The target was a plasmid stabilization system protein.

Target sequence: MAYKFTFTRRFQKHFKTLTAHEKNQLMKKLELLSQNPTHPSLRTKHIQGTDRLYECSVNMDIRIIWYYEGNTMIILVDVGHHDILKQF

Starting nanobody, numbered sequentially along its chain: EVQLVESGGGLVQPGRSLTLSCAASGFSLSNQVLGWYRQAPGKQRELVAAIDGSTIYYADSVKGRFTISRDNAKNSIYLQMNSLRPEDTALYYCAAFEFAGGRLNLYWGQGTQVTVSS

A model of the two together, with the target as the first chain:
């Protein structure tokens, strides 16, 4: 059973700043994240210094920040160029 | 109940045209990010065209030949495909992001087959 997504206001705000191309790349990766968060192409990593935050890659520049909520939900915390990791 | 349903695919000769349609039910296409994707046999799904508000994207391989459009009254998007080539042969999908009630939902249609062959 695939994960369902909820999102933060931060995620939604930054999502709106992505180009149409970037948003559609994100859609492809979110489908994969929903089905298999550890799929190699996502390059999923636990974010050092946080309790439960993970990152995965949309492309070479763009990352998704997220965490598990139980075994049925993923919370999408942020999306953007990889320098957003400096805030964690 | 949300559905995206594609139609308009078929077998056509090179140089001909087709119009694909994608009708949405159970949600409004207004303010959503919408796209047409295609998947050829043995290849990964690729983005062909996208529409996000007034912003439109086309893949380089289809620029000048394909046109995406939206009709909010019919809750539908379209892909006009002109000057079709054999390499355009693929299963074509429409897709949408929906932000609703604090959830992000990803919807895909089942696809419509386009085959370009002499």

All structures and binding effects described here were computed, and none was measured.

The first variant combined D52Q in CDR2 with A95Q in CDR3 and was predicted to come out far behind the starting design, which served as the template. Binder D52 had formed a salt bridge with target K23, and binder A95 had rested against target M27. The variant could not be placed reliably on the target. Losing the charge or crowding the methionine could each have contributed.

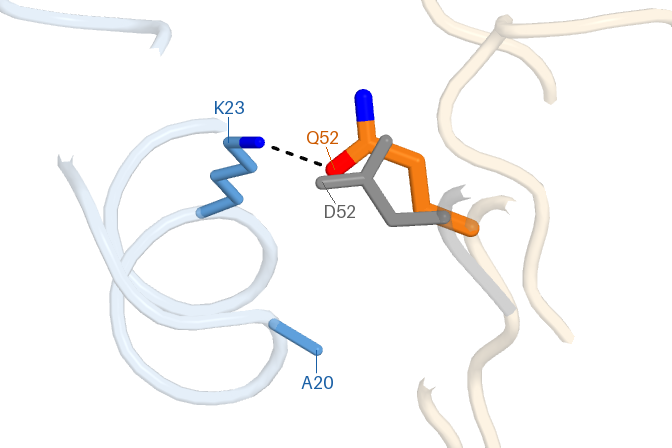
D52Q beside target A20 and K23, with the old side chain gray, the new one orange and target residues blue. Dashes in these pictures mark polar contacts in a single prediction; the text follows the consensus of the predictions, so the two can differ.

F99M, in CDR3, was classed as roughly neutral for predicted affinity, and the template was kept. Methionine met the same target residues as phenylalanine: F7, F11, Q12 and F15. A flexible, nonpolar chain could apparently stand in for a ring on this aromatic patch. Elsewhere, binder R45 lost its salt bridge to target E31, and binder L106 left target F5.

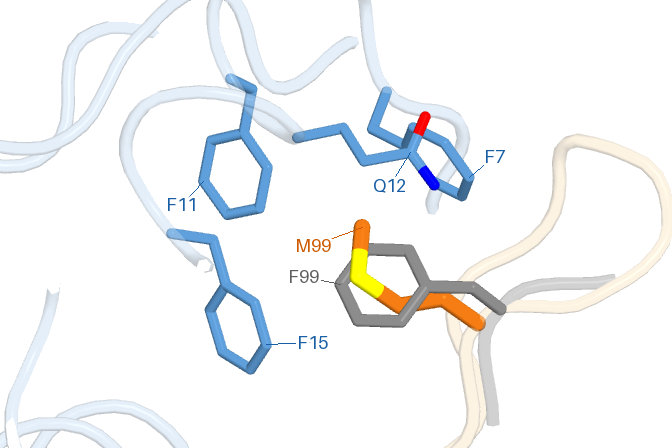
F99M with target F7, F11, Q12 and F15.

The computed effect of A95L on binding was negative. Alanine had touched target M27 with just a methyl group, and the leucine variant had no dependable bound model. Since leucine is chemically compatible with methionine, its bulk was the likelier problem.

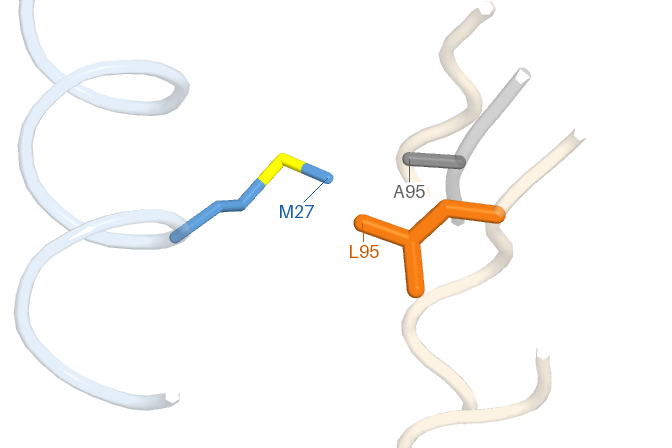
A95L beside target M27.

If tested, F99V was expected to fall behind the template. Its binding geometry was uncertain, but short, β-branched valine probably could not span target F7, F11 and F15 as phenylalanine and methionine had.

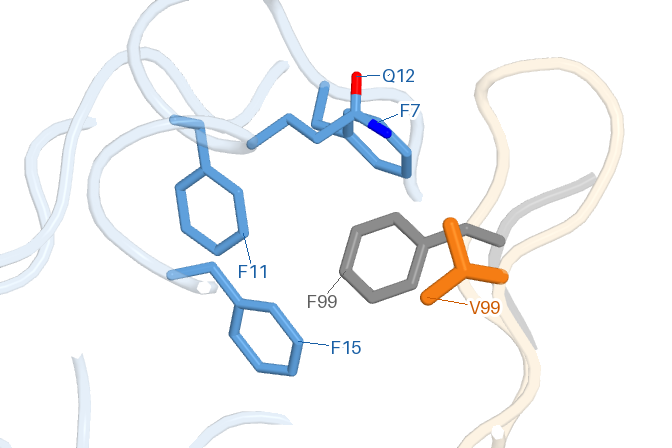
F99V with target F7, F11, Q12 and F15.

The pairing of T55S in CDR2 with F97R in CDR3 was predicted to be strongly affinity-reducing. Binder T55 had only grazed target A20, whereas binder F97 had lain among target F15, K23, L26, M27 and L30. No trustworthy complex emerged. Burying a positive charge on a largely nonpolar surface, beside a lysine, was a plausible cause, although neither change was examined alone.

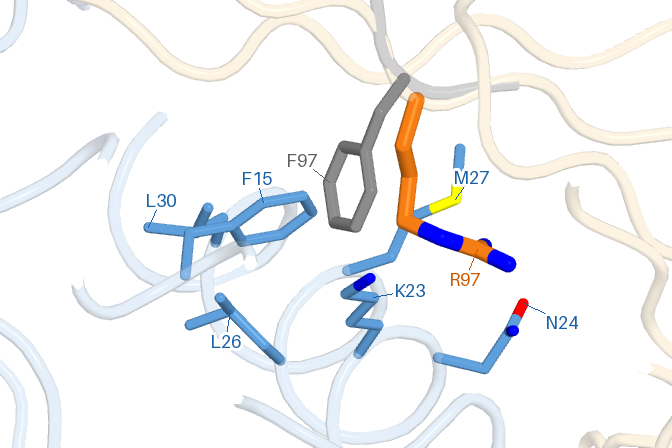
F97R, laid onto the template's pose, with target F15, K23, N24, L26, M27 and L30.

T55W had a negative effect on modelled binding. Threonine had made only marginal contact with target A20, and the tryptophan variant could not be positioned with confidence. The large indole may have fitted poorly at this edge, but the contacts did not establish a cause.

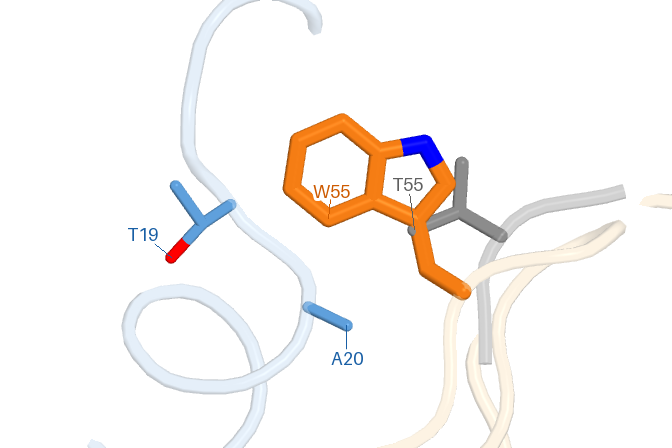
T55W near target T19 and A20.

A variant carrying F99L and L106G, both in CDR3, was expected to finish about level with the template, and it was not adopted. Binder L99 retained target F7, Q12 and F15 but missed F11, while glycine gave up the contacts of binder L106 with target F5, M27, L30 and E31. Other losses included the salt bridge from binder R45. New contacts from binder Y37, A50 and T55 to target K28, A20 and T19, respectively, may have compensated.

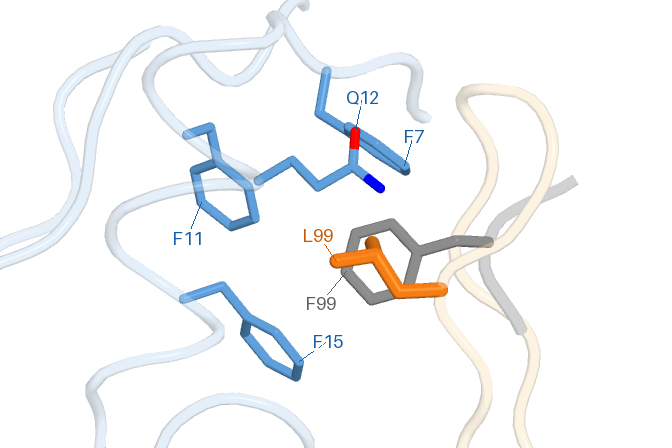
F99L with target F7, F11, Q12 and F15.

V33A, in CDR1, was computed to be affinity-enhancing, and this variant became the template. Valine had pressed against target F15 and K23, which alanine merely brushed. Binder R103 gained contact with target M73, while binder L106 lost target F5. An improvement with less contact at the changed position suggested that valine had been crowding the target's helical surface.

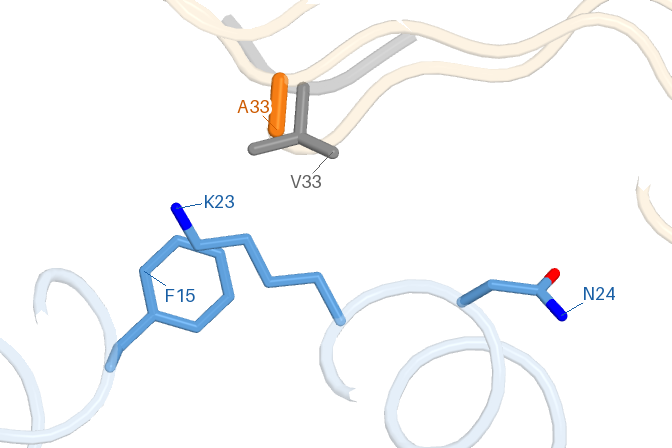
V33A beside target F15, K23 and N24.

The predicted effect of F99A on binding was strongly negative. No reliable bound arrangement was found, but a methyl group could hardly replace a ring lying against target F7, F11, Q12 and F15. As with valine, the likely fault was insufficient reach.

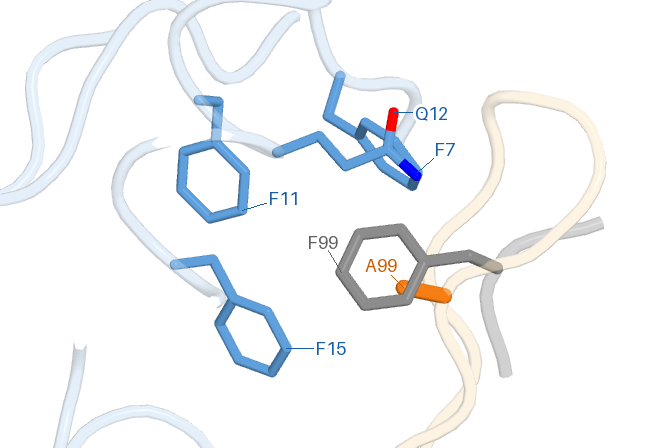
F99A with target F7, F11, Q12 and F15.

L104I, in CDR3, was expected to trail the template in a test. Isoleucine kept contact with target F7 and F11 and added L30, but the backbone-to-backbone hydrogen bond with target F5 disappeared. Branching closer to the main chain may have disturbed the loop's pairing with that target strand, even though the side chain's size was unchanged.

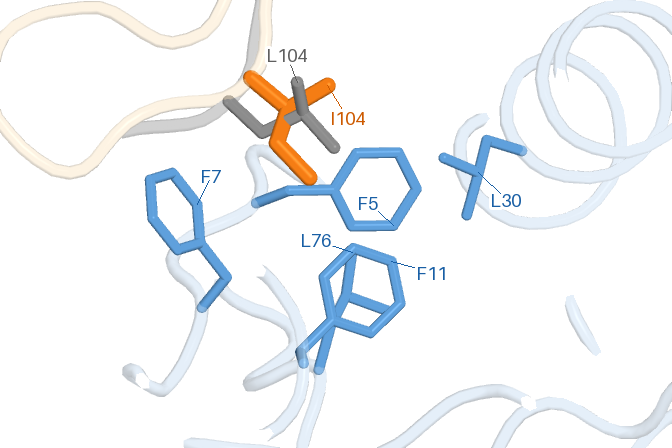
L104I among target F5, F7, F11, L30 and L76.

The predictions marked F99Y as strongly affinity-reducing. Tyrosine added only a hydroxyl to the ring that had met target F7, F11, Q12 and F15, yet the variant yielded no convincing complex. The hydroxyl may have lacked room, or shed its water without finding a hydrogen-bond partner.

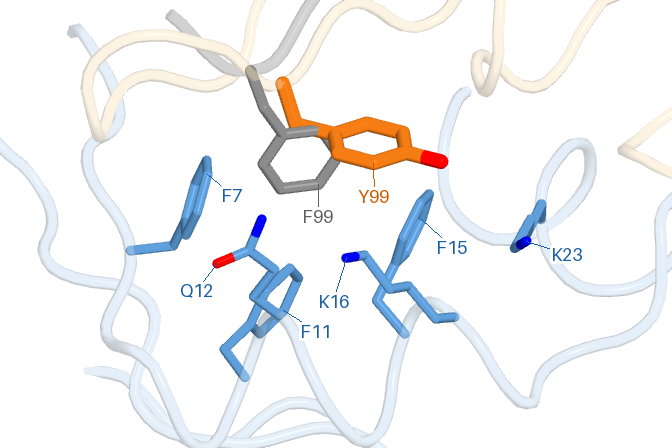
F99Y with target F7, F11, Q12, F15, K16 and K23.

The modelled effect of F97I on binding was positive, and the change joined V33A in the template. Phenylalanine had by then been touching target F15, K23 and M27, and isoleucine kept F15 and M27. Meanwhile, binder D52 reached target A20, binder T55 hydrogen-bonded to that residue's backbone, and binder L104 settled against target F5. A more compact hydrophobic residue seemed to let the surrounding loops seat more closely.

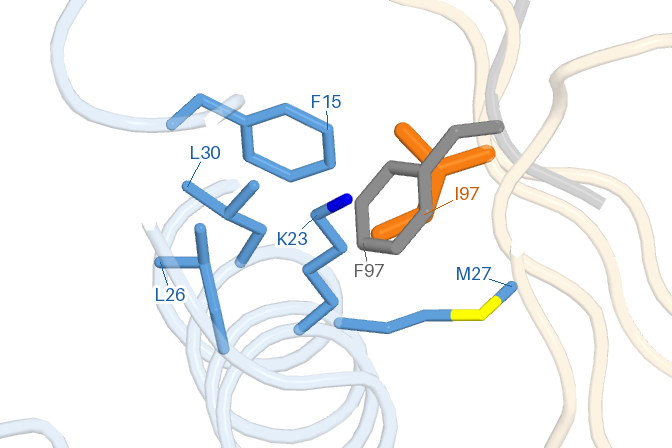
F97I with target F15, K23, L26, M27 and L30.

G53D in CDR2, together with F99M, was predicted to come out ahead of the template, and both changes were carried forward. Binder position 53 made no persistent target contact before or after. Methionine preserved the contacts with target F7, F11, Q12 and F15, and binder L104 gained target F7. F99M alone had been neutral in an earlier template, so the benefit could have come from the aspartate, from methionine in its new surroundings, or from both.

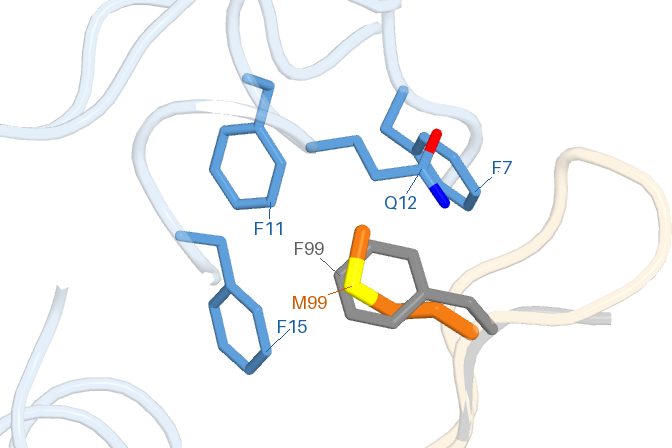
F99M with target F7, F11, Q12 and F15.

N31G, in CDR1, was rated about neutral for predicted affinity and was not retained. Neither asparagine nor glycine engaged the target steadily. A new contact between binder L104 and target L76 brought no evident benefit.

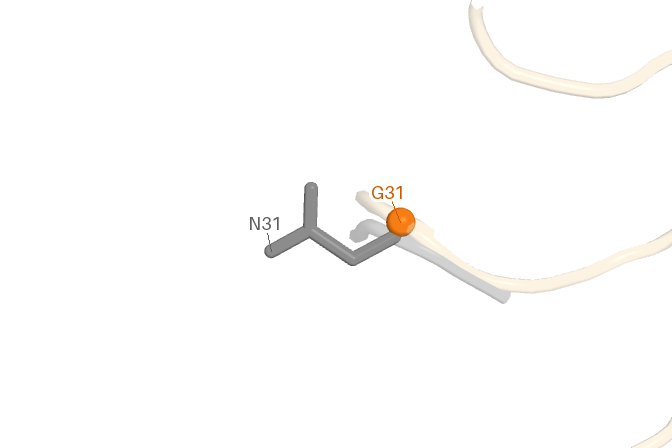
N31G, with no target residue close enough to be drawn.

The computed effect of L29I, also in CDR1, was essentially neutral, leaving the template unchanged. This position likewise had no lasting contact with the target. Binder I97 picked up target K23 and binder L104 reached target L76, again without an apparent gain.

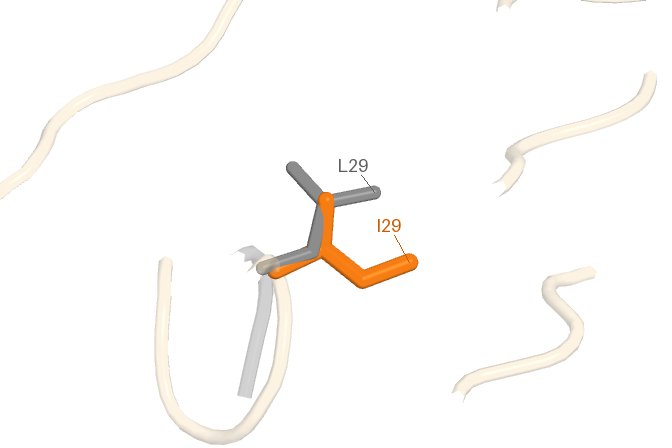
L29I, with no target residue near enough to be shown.

If tested, L104F was expected to land far behind the template. Leucine had fitted against target F5, F7, F11 and L30. Phenylalanine preserved the backbone hydrogen bond to target F5 and extended to target F15 and L76, but its packing against F5 was lost, as was the salt bridge between binder R45 and target E31. The ring may have wedged into a site better suited to leucine and shifted the rest of the interface.

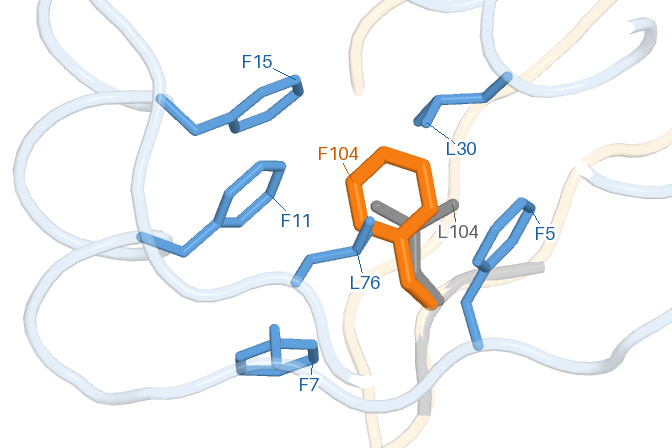
L104F among target F5, F7, F11, F15, L30 and L76.

L104W was modelled as strongly affinity-reducing. Tryptophan kept leucine's nonpolar partners and added target F15 and L26, but forfeited the backbone hydrogen bond to target F5. Binder R45, Y37 and L106 also parted from target E31, K28 and L30, respectively. Both aromatic replacements thus touched more of the target locally, apparently at the expense of the overall fit.

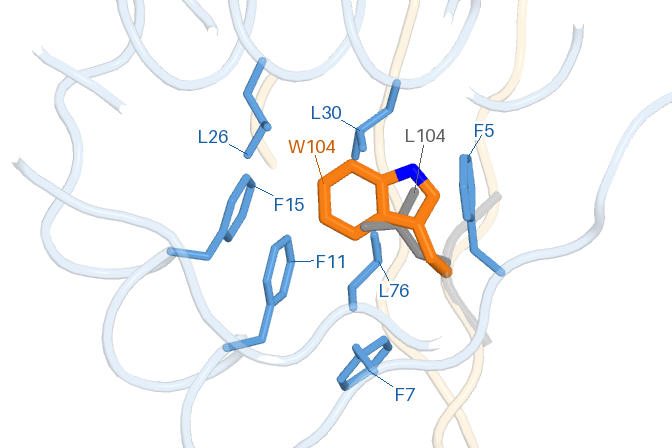
L104W among target F5, F7, F11, F15, L26, L30 and L76.

The effect of A95I on predicted binding was negative. Isoleucine still touched target M27, but target N24 lost its hydrogen bond to the backbone of binder L34, along with a hydrogen bond and close contact to binder Y37. In keeping with the leucine result, extra bulk here probably held the neighbouring binder surface away from the target helix.

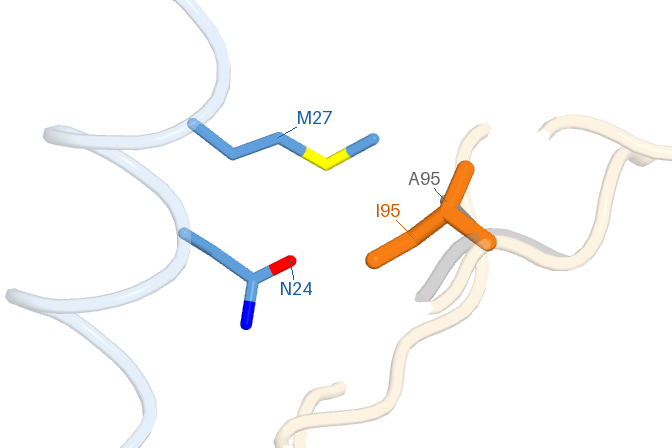
A95I beside target N24 and M27.

The best design overall carried V33A, G53D, F97I and F99M. It was predicted to bind far better than the starting nanobody, and its interface was modelled with confidence.

Final sequence: EVQLVESGGGLVQPGRSLTLSCAASGFSLSNQALGWYRQAPGKQRELVAAIDDSTIYYADSVKGRFTISRDNAKNSIYLQMNSLRPEDTALYYCAAIEMAGGRLNLYWGQGTQVTVSS

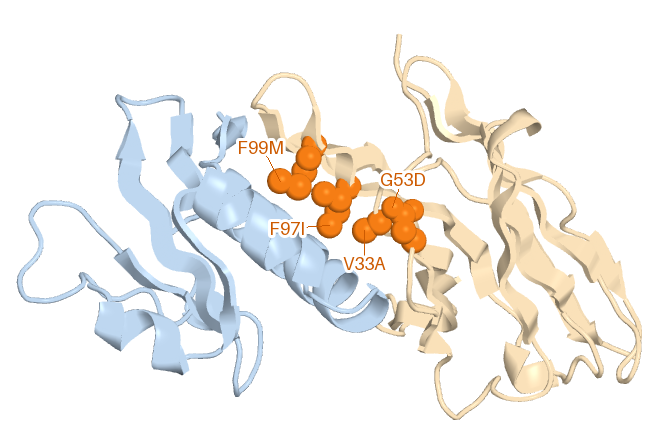
The whole final complex, with the target pale blue, the binder pale orange and side chains that differ from the start as orange spheres.

For this target, the predictions favored a hydrophobic CDR3 sized closely to the surface formed by target F5, F7, F11, F15, M27 and L30. Binder position 104 did best with leucine, which combined nonpolar contact with a backbone hydrogen bond to the target strand. Position 99 called for a long, nonpolar side chain such as methionine or phenylalanine, with leucine tolerated in a paired change. Smaller residues were preferred nearby: isoleucine over phenylalanine at 97, and alanine at 33 and 95.

Around this core, the favored model placed binder D52 and R45 in salt bridges with target K23 and E31, respectively. Binder L34 and Y37 hydrogen-bonded to target N24, binder D52 and T55 to the backbone of target A20, and binder L106 and W108 covered target M27, although the separate worth of most of these contacts was not established. The predictions argued against short side chains or tyrosine at binder position 99, β-branching or aromatic rings at 104, added bulk at 95, tryptophan at 55 and, less certainly, arginine at 97. They favored side chains that left room for their neighbours to engage over those that simply touched more of the target.